# Redesigning a nanobody against a MepB family protein

The target was a MepB family protein from Rhodococcus sp. KBS0724, or possibly one domain of it.

Target sequence: MSSSLPMNADGCTWSTPIPEPEGTVYRRAKTTPTKLGQFVTLWQRSDAGPIRPFDVSDGVELFVVEVYNEEQLGHFIFPVDALVRRGVVSTDFAGGKRAIRVYPPWVTPTSAQALKTQSWQLEFFRPTLCN

Starting nanobody, numbered sequentially like the target: QVQLQESGGGLVQAGGSLRLSCAASGSISSFNSMDWDRQAPGKQRELVATILSVGLTFYADSVKGRFTISRDNAKNTVYLQMNSLKPEDTAVYYCNAFRITSSARIEYYWGQGTQVTVSS

The predicted pose of the binder on its target:
């Protein structure tokens, strides 16, 4: 399953972390037992107390989602406008999602909807240069 | 298979500028990401700049505002314009790329590196 990288088989000898500029939300996705891909929460607590999706007005520019399996590590780097177009980030507090499923390249979805989701998500994927 | 070749490195005085080039032997429009990394002697390799196929760019904090990554798809070349160079920018600079194939596999590409030396 490994690609032809120049790194040794003992794993990472260095890392290339994603820079986290101001206005970045960082999340680590989780594997769930019965579904392909990984699950990530993308909510925050409102001033009134209930959780809500992120909204454009929150001022977040980038959403960085760390993804992994036993051998591989990578990040989806979503600009806010990409998530607005996909209904993940709300506008004027309308719509949005509190969580999404992400499909790294090492996952092979079998449903047409999941394949379509993976296709647009992979445009924002960057692998970590680490074995 | 696509090969990457870096050029444009050399010796420059502090405050000077260099432009690195990374020429690909094939189309770079198929790459999901192209990066410039660097490694100074005795230090870990670090990301300098990234450009995604969608045009989004990222920079390490240490180079932000001084370095600019860009690409020219017609020439299959990625550039790193380095301005206001400092001695701590001295390193071997590497061009890296990856693409995700139609079968969702990751193919990685990297060059041999080009030396940049900034004298005080």
């Amino acid at each position: 399953m490994s690609s032809s990288l120049p790194m040794n088989a003992d794993g990472c000898t260095w890392s290339t972390p994603i820079p986290e500029p101001e206005g970045t939300v960082y999340r680590r996705a989780k594997t769930t037992p019965t579904k392909l891909g990984q699950f990530v929460t993308l909510w925050q607590r409102s001033d009134a107390g209930p959780i809500r999706p992120f909204d454009v007005s929150d001022g977040v520019e980038l959403f960085v989602v760390e993804v992994y399996n036993e051998e591989q590590l990578g990040h989806f780097i979503f600009p806010v406008d990409a998530l607005v177009r996909r209904g993940v980030v709300s506008t004027d507090f309308a719509g949005g999602k509190r969580a999404i499923r992400v499909y790294p390249p090492w996952v092979t979805p079998t449903s047409a909807q999941a394949l379509k989701t993976q296709s647009w998500q992979l445009e924002f994927f960057r692998p970590t240069l680490c074995n | 298979q696509v090969q990457l070749q870096e050029s444009g490195g050399g010796l420059v005085q502090a405050g000077g500028s260099l432009r690195l080039s990374c020429a690909a032997s094939g189309s770079i429009s198929s790459f999901n990401s192209m990066d410039w990394d660097r490694q100074a002697p005795g230090k870990q390799r670090e990301l300098v700049a990234t450009i995604l196929s969608v045009g989004l760019t990222f920079y390490a904090d240490s180079v932000k505002g001084r370095f600019t990554i860009s690409r020219d798809n017609a020439k299959n070349t990625v550039y790193l314009q380095m301005n206001s160079l400092k001695p701590e920018d001295t390193a071997v600079y590497y061009c890296n790329a990856f693409r995700i194939t139609s079968s969702a596999r990751i193919e990685y590409y990297w060059g041999q590196g080009t030396q940049v030396t900034v004298s005080s």

All structures and binding effects described here were predicted by computer, and none was measured.

## Trial 1: Ser33Gln + Tyr59Lys

The binder's Ser33, in CDR1, grazed the target's Arg126, while Tyr59, in CDR2, brushed the target's Pro19. Predicted recognition was poorer than with the starting design, which remained the baseline.

Gln33 pressed against Arg126, and Lys59 found no lasting partner. The pose shifted, costing Arg126 its salt bridge with the binder's Asp35 and its hydrogen bond with the binder's Thr50. The longer glutamine may have crowded the arginine.

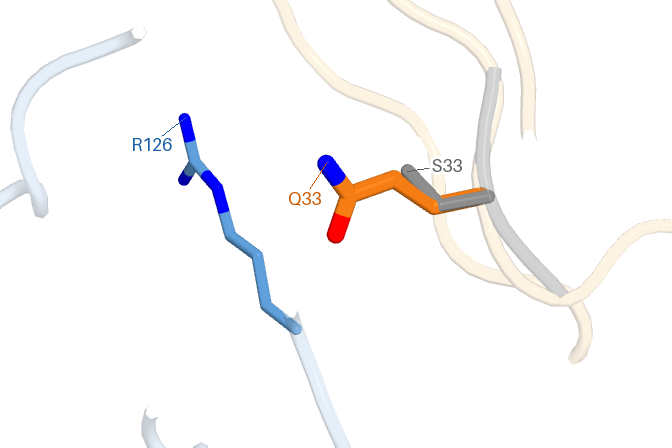
Ser33Gln beside the target's Arg126, with the old side chain gray, the new one orange and target residues blue. Dashes in these pictures mark polar contacts in a single prediction; the text follows the consensus of the predictions, so the two can differ.

## Trial 2: Phe98Glu

Phe98, in the binder's CDR3, lay against the target's Phe125, Arg126 and Pro127. With glutamate there, predicted binding deteriorated sharply.

No reliable pose emerged. A negative charge might seem a natural partner for Arg126, but it probably could not replace a broad, nonpolar ring.

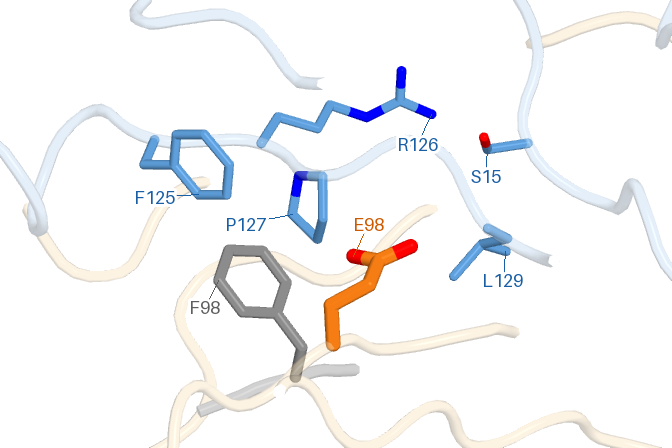
Phe98Glu with the target's Phe125, Arg126 and Pro127.

## Trial 3: Tyr59Asp

The binder's Tyr59 had only a glancing contact with the target's Pro19. The prediction was essentially no change in binding, and the baseline stayed.

Asp59 touched the proline just as lightly, suggesting that this position contributed little.

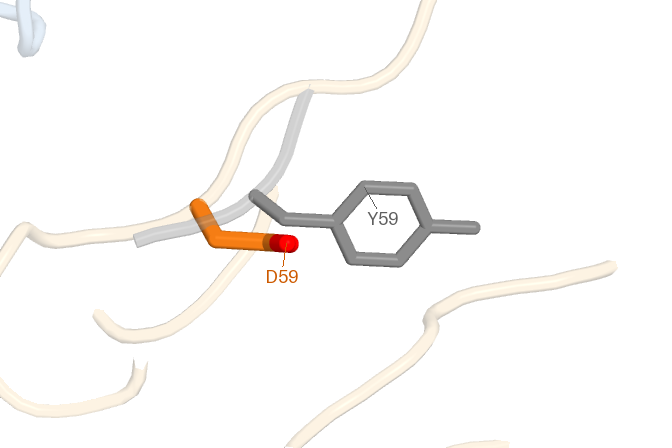
Tyr59Asp, with no target residue close enough to be drawn.

## Trial 4: Phe58Tyr + Ala104Leu

The binder's Phe58, in CDR2, rested on the target's Pro19, Leu62 and Ile77, and Ala104, in CDR3, met the target's Pro105. Predicted recognition improved, and this variant became the baseline.

Tyr58 kept Leu62 and Ile77, while Leu104 only skimmed the surface around Pro105. The pose shifted, bringing the binder's Thr50, Leu52 and Val54 against the target's Arg126, Phe124 and Glu123, respectively. That closer CDR2 fit may have outweighed the loss of hydrogen bonds from the binder's Asn32 and Thr50, though neither change could be credited alone.

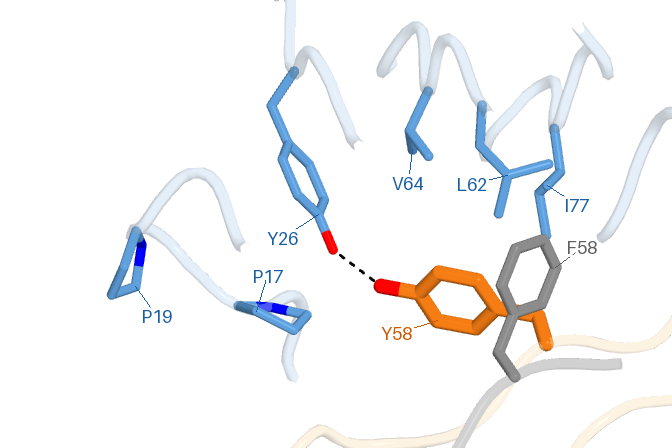
Phe58Tyr with the target's Pro19, Leu62 and Ile77.

## Trial 5: Asn96Gly + Ile100Val

In the binder's CDR3, Asn96 lightly touched the target's Leu5, and Ile100 sat against the target's Pro105 and Phe125. Binding was predicted to deteriorate greatly.

Gly96 made no steady contact, and Val100 no longer reached Phe125. As the pose shifted, the binder's Leu56 and Tyr58 also lost contacts. A shorter hydrophobic side chain and glycine's flexibility could each have loosened the fit.

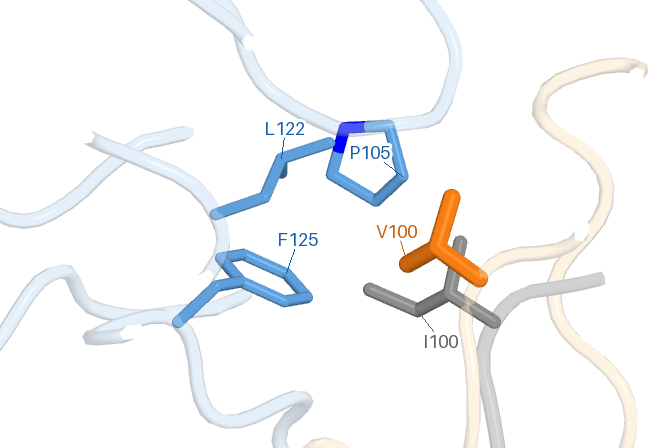
Ile100Val with the target's Pro105, Leu122 and Phe125.

## Trial 6: Leu56Phe + Tyr58Glu

The binder's Leu56 and Tyr58 shared the target's Leu62 and Ile77, with Leu56 also reaching Pro79. The pair of changes gave a much worse predicted binder.

Phe56 retained the leucine's partners, but Glu58 left the hydrophobic patch for the target's Pro19. Exchanging a ring for a charge beside that patch was the likelier problem, although the bulkier Phe56 may have contributed.

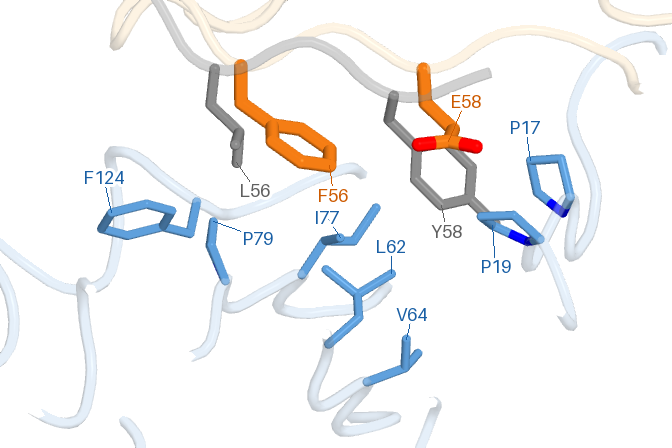
Leu56Phe + Tyr58Glu with the target's Pro19, Leu62, Ile77 and Pro79.

## Trial 7: Phe98Asp

In this baseline, the binder's Phe98 covered the target's Arg126 and Pro127. With aspartate, predicted recognition was far poorer.

As with glutamate, the binder could not be placed with confidence. Acids of either length seemed unable to stand in for the ring.

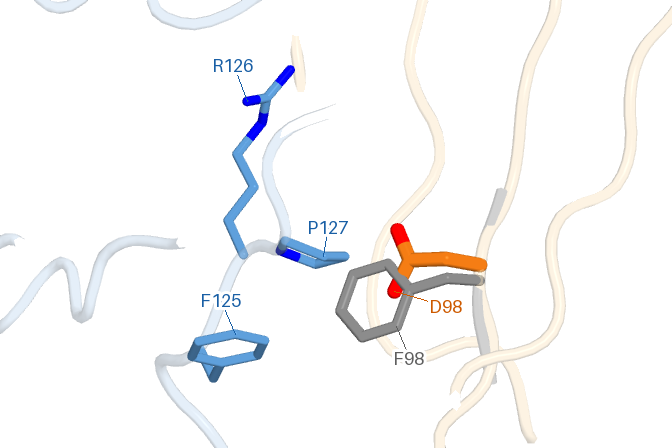
Phe98Asp with the target's Phe125, Arg126 and Pro127.

## Trial 8: Ser33Asn + Tyr108Arg

The binder's Ser33 sat at the edge of the target's Arg126, and Tyr108, in CDR3, lay across the target's Pro127 and Leu129. Modelled binding fell steeply.

Asn33 leaned on Arg126, while Arg108 traded the tyrosine's contacts for a hydrogen bond to the target's Thr128 backbone. That bond was probably poor compensation for the lost nonpolar contact, though crowding at position 33 was also possible.

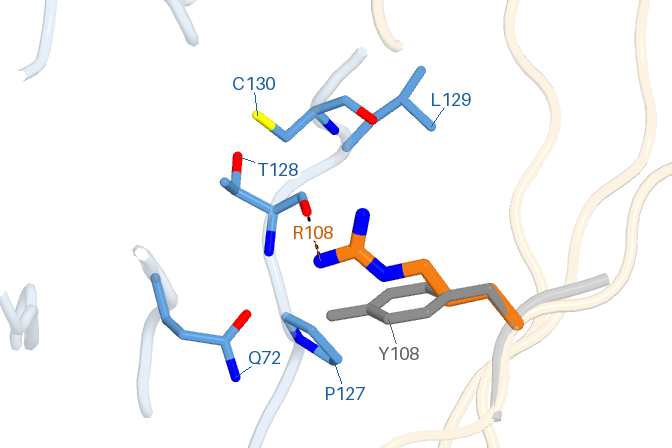
Tyr108Arg with the target's Pro127, Thr128 and Leu129.

## Trial 9: Leu52Val

Leu52, in the binder's CDR2, nestled against the target's Phe124. Valine there made a far worse binder in the prediction.

Val52 had no stable contact, and a new hydrogen bond from the binder's Ser53 to the target's Glu123 backbone did not make up for it. Valine was apparently too short to reach Phe124.

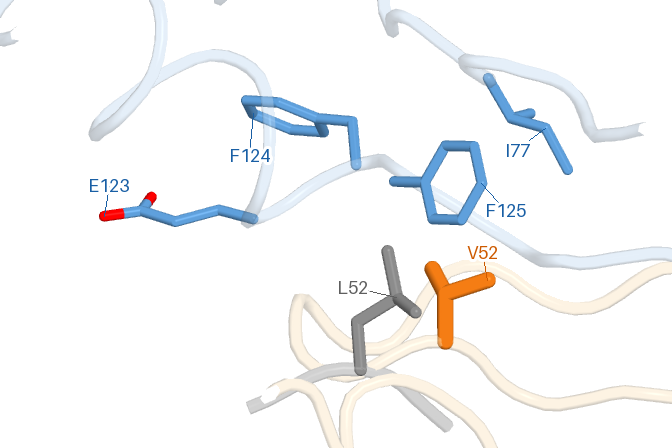
Leu52Val with the target's Glu123 and Phe124.

## Trial 10: Phe98Val + Tyr108Asn

The binder's Phe98 and Tyr108 flanked the target's Pro127, also touching its Arg126 and Leu129, respectively. Predicted recognition was poorer than the baseline's.

Val98 kept only Pro127 and Asn108 only Leu129, although the binder's Thr50 regained its hydrogen bond to Arg126. The smaller side chains covered less of the target, but valine's nonpolar character may explain why this pair fared less badly than the acids at position 98.

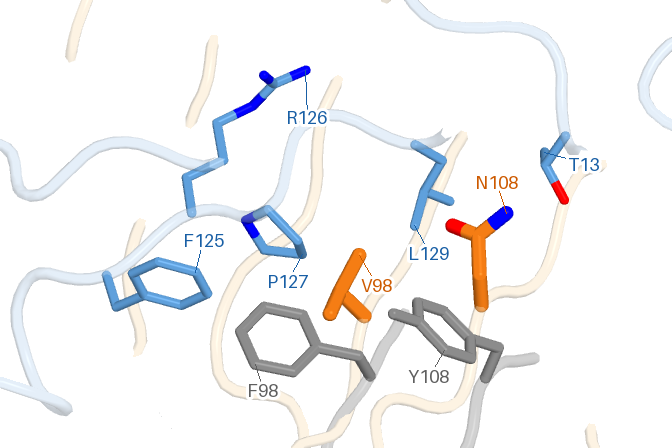
Phe98Val + Tyr108Asn with the target's Arg126, Pro127 and Leu129.

## Trial 11: Leu104Ser

The binder's Leu104 loosely brushed the target's Pro105, Val107, Thr108, Gln118 and Leu122. Binding was predicted to improve with serine, which joined the baseline.

Ser104 formed a hydrogen bond to the backbone of Pro105. A small hydroxyl with a definite partner seemed to suit this spot better than a large hydrophobic group that never settled against it.

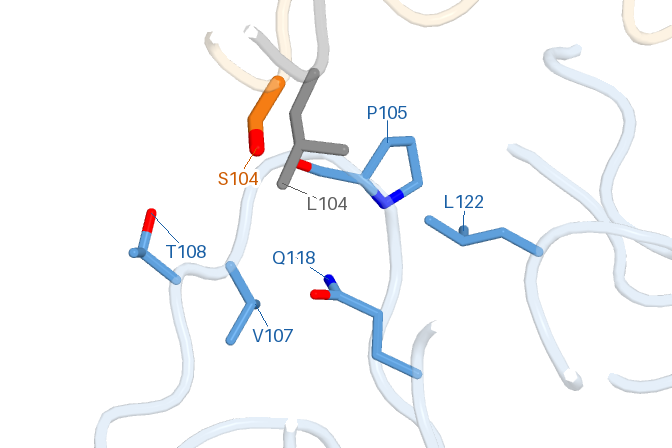
Leu104Ser with the target's Pro105, Val107 and Thr108.

## Trial 12: Ser53Arg

Ser53, in the binder's CDR2, made faint contact with the target's Glu123. The change yielded a worse predicted binder.

Arg53 formed a salt bridge with Glu123, while a backbone hydrogen bond between the binder's Leu47 and the target's Thr13 disappeared. Salt bridges can add little when they compete with water, but the contacts did not clearly explain the decline.

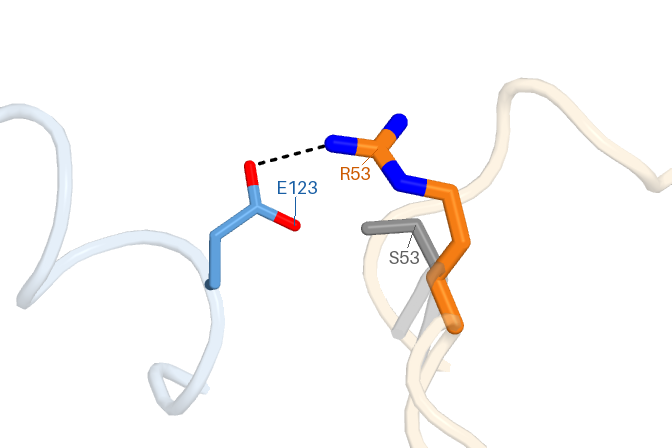
Ser53Arg with the target's Glu123.

## Trial 13: Tyr58Arg + Tyr108Phe

The binder's Tyr58 now touched the target's Trp14, Leu62 and Ile77, and Tyr108 still spanned the target's Pro127 and Leu129. Predicted recognition was much poorer.

The model found no convincing arrangement for the complex. Since Phe108 preserved a ring, suspicion fell mainly on the charge at position 58, though neither change was tested alone.

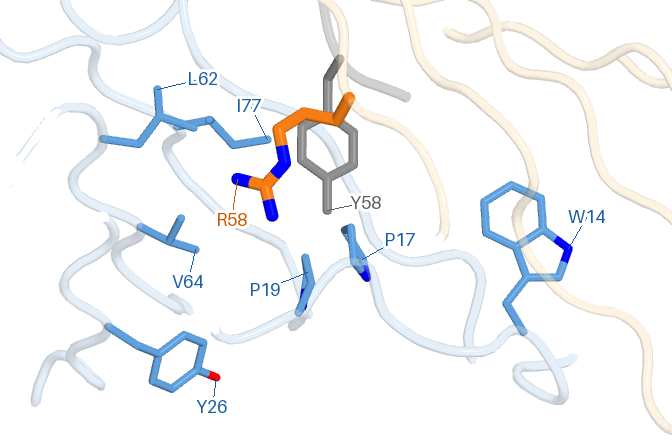
Tyr58Arg with the target's Trp14, Leu62 and Ile77.

## Trial 14: Asp35Val + Ser104Ile

Asp35, in the binder's CDR1, lay against the target's Arg126 in a salt bridge, and Ser104 was hydrogen-bonded to the target's Pro105 backbone. Computed binding deteriorated severely.

No trustworthy pose was obtained, and neither new side chain could have made those polar bonds. Leucine had been tolerated at position 104, so losing Asp35 was plausibly the greater cost.

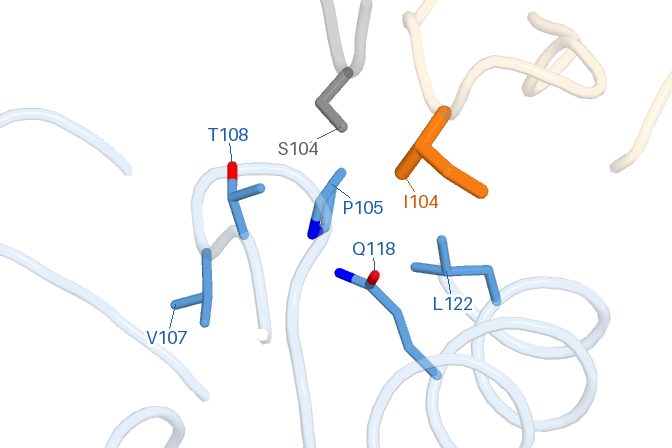
Ser104Ile with the target's Pro105, Val107 and Thr108.

## Trial 15: Thr50Trp + Ser53Arg

In the binder's CDR2, Thr50 rested against the target's Arg126, and Ser53 grazed the target's Glu123. Together the changes gave a better predicted binder, which became the baseline.

Trp50 spanned the target's Ile77 and Arg126, and Arg53 again paired with Glu123. The pose shifted, letting the binder's Ser33 hydrogen-bond to Arg126, while Asp35 kept its salt bridge. Because Arg53 alone had been unfavorable, the tryptophan evidently made the difference, perhaps by offering its broad ring to both a hydrophobic side chain and a cation. Whether Arg53 helped in its company remained untested.

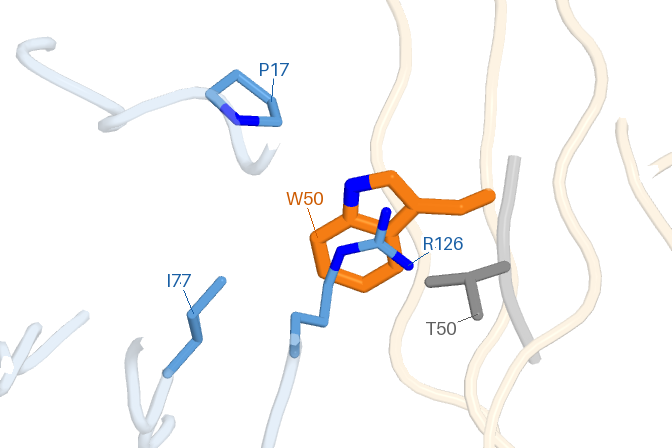
Thr50Trp with the target's Pro17, Ile77 and Arg126.

## Trial 16: Asp35Arg + Tyr108Lys

The binder's Asp35 touched the target's Trp14 and paired with its Arg126, while Tyr108 contacted the target's Trp14, Pro127 and Leu129. Predicted recognition fell far below the baseline's.

The binder adopted a different pose, with Arg35 hydrogen-bonded to the target's Gly59 backbone and Lys108 in a salt bridge with the target's Glu61. Repulsion from Arg126 and the missing ring may both have driven it from its earlier position.

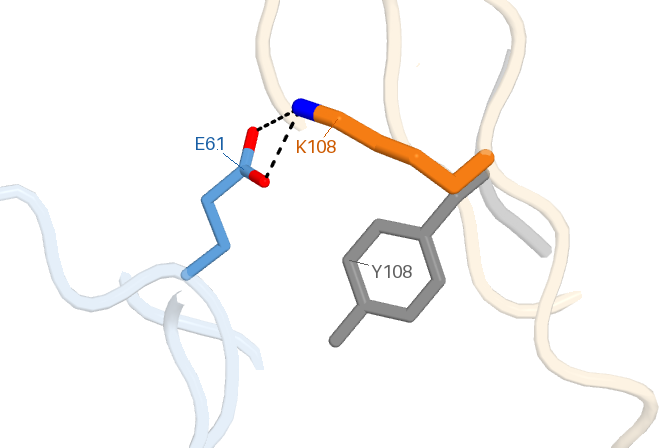
Tyr108Lys with the target's Glu61, the old binder laid onto the new pose.

## Trial 17: Asp35Ser + Tyr58His

The binder's Asp35 met the target's Trp14 and Arg126 as before, and Tyr58 in this baseline rested on the target's Pro17. Binding was predicted to weaken greatly.

Ser35 had no persistent partner, His58 moved to the target's Pro19, and the binder's Ile100 lost the target's Phe125. The missing salt bridge was a likely cause, although the smaller, more polar ring at position 58 may have added to it.

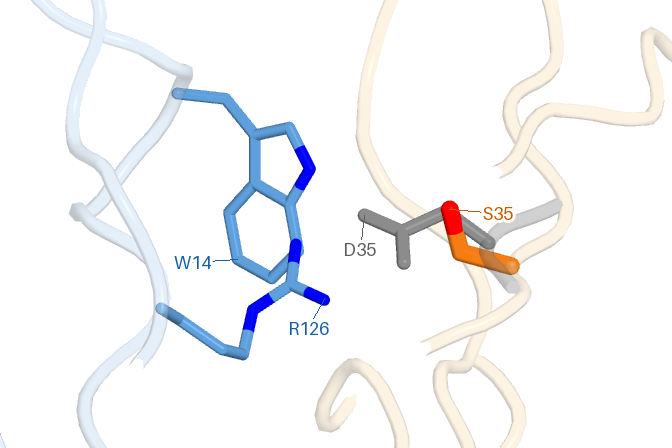
Asp35Ser with the target's Trp14 and Arg126.

## What the predictions favor

The best design came from trial 15 and differed from the start by Thr50Trp + Ser53Arg + Phe58Tyr + Ala104Ser. Its predicted binding was far better, and its interface was modelled with confidence.

Final sequence: QVQLQESGGGLVQAGGSLRLSCAASGSISSFNSMDWDRQAPGKQRELVAWILRVGLTYYADSVKGRFTISRDNAKNTVYLQMNSLKPEDTAVYYCNAFRITSSSRIEYYWGQGTQVTVSS

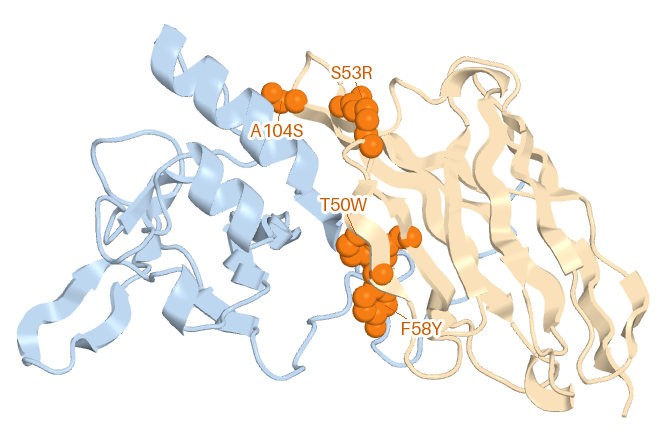
The final complex, with the target pale blue, the binder pale orange and the side chains that differ from the start as orange spheres.

The predictions favored a binder built around the target's stretch from Glu123 to Leu129, especially Arg126. That arginine was best served by the binder's acidic Asp35, aromatic Trp50 and Phe98, and small, hydrogen-bonding Ser33.

Around this center, the favored side chains were nonpolar and large enough to reach. The binder's Leu52 met the target's Phe124, Ile100 met Pro105 and Phe125, and Leu56 met Ile77 and Pro79. Rings were preferred at binder position 108, over the target's Trp14, Pro127 and Leu129, and at 58, beside the target's Pro17. Position 104 favored serine over leucine, bonding to the target's Pro105 backbone and, in the final design, Thr108. Position 59 appeared to matter little.

The predictions argued most directly against acids at binder position 98 and shortening Leu52. Paired changes also counted against replacing Asp35, enlarging Ser33, trimming Ile100 or putting charges at 58 and 108. A new salt bridge was not enough by itself, as Arg53 was favorable only as part of the pair with Trp50.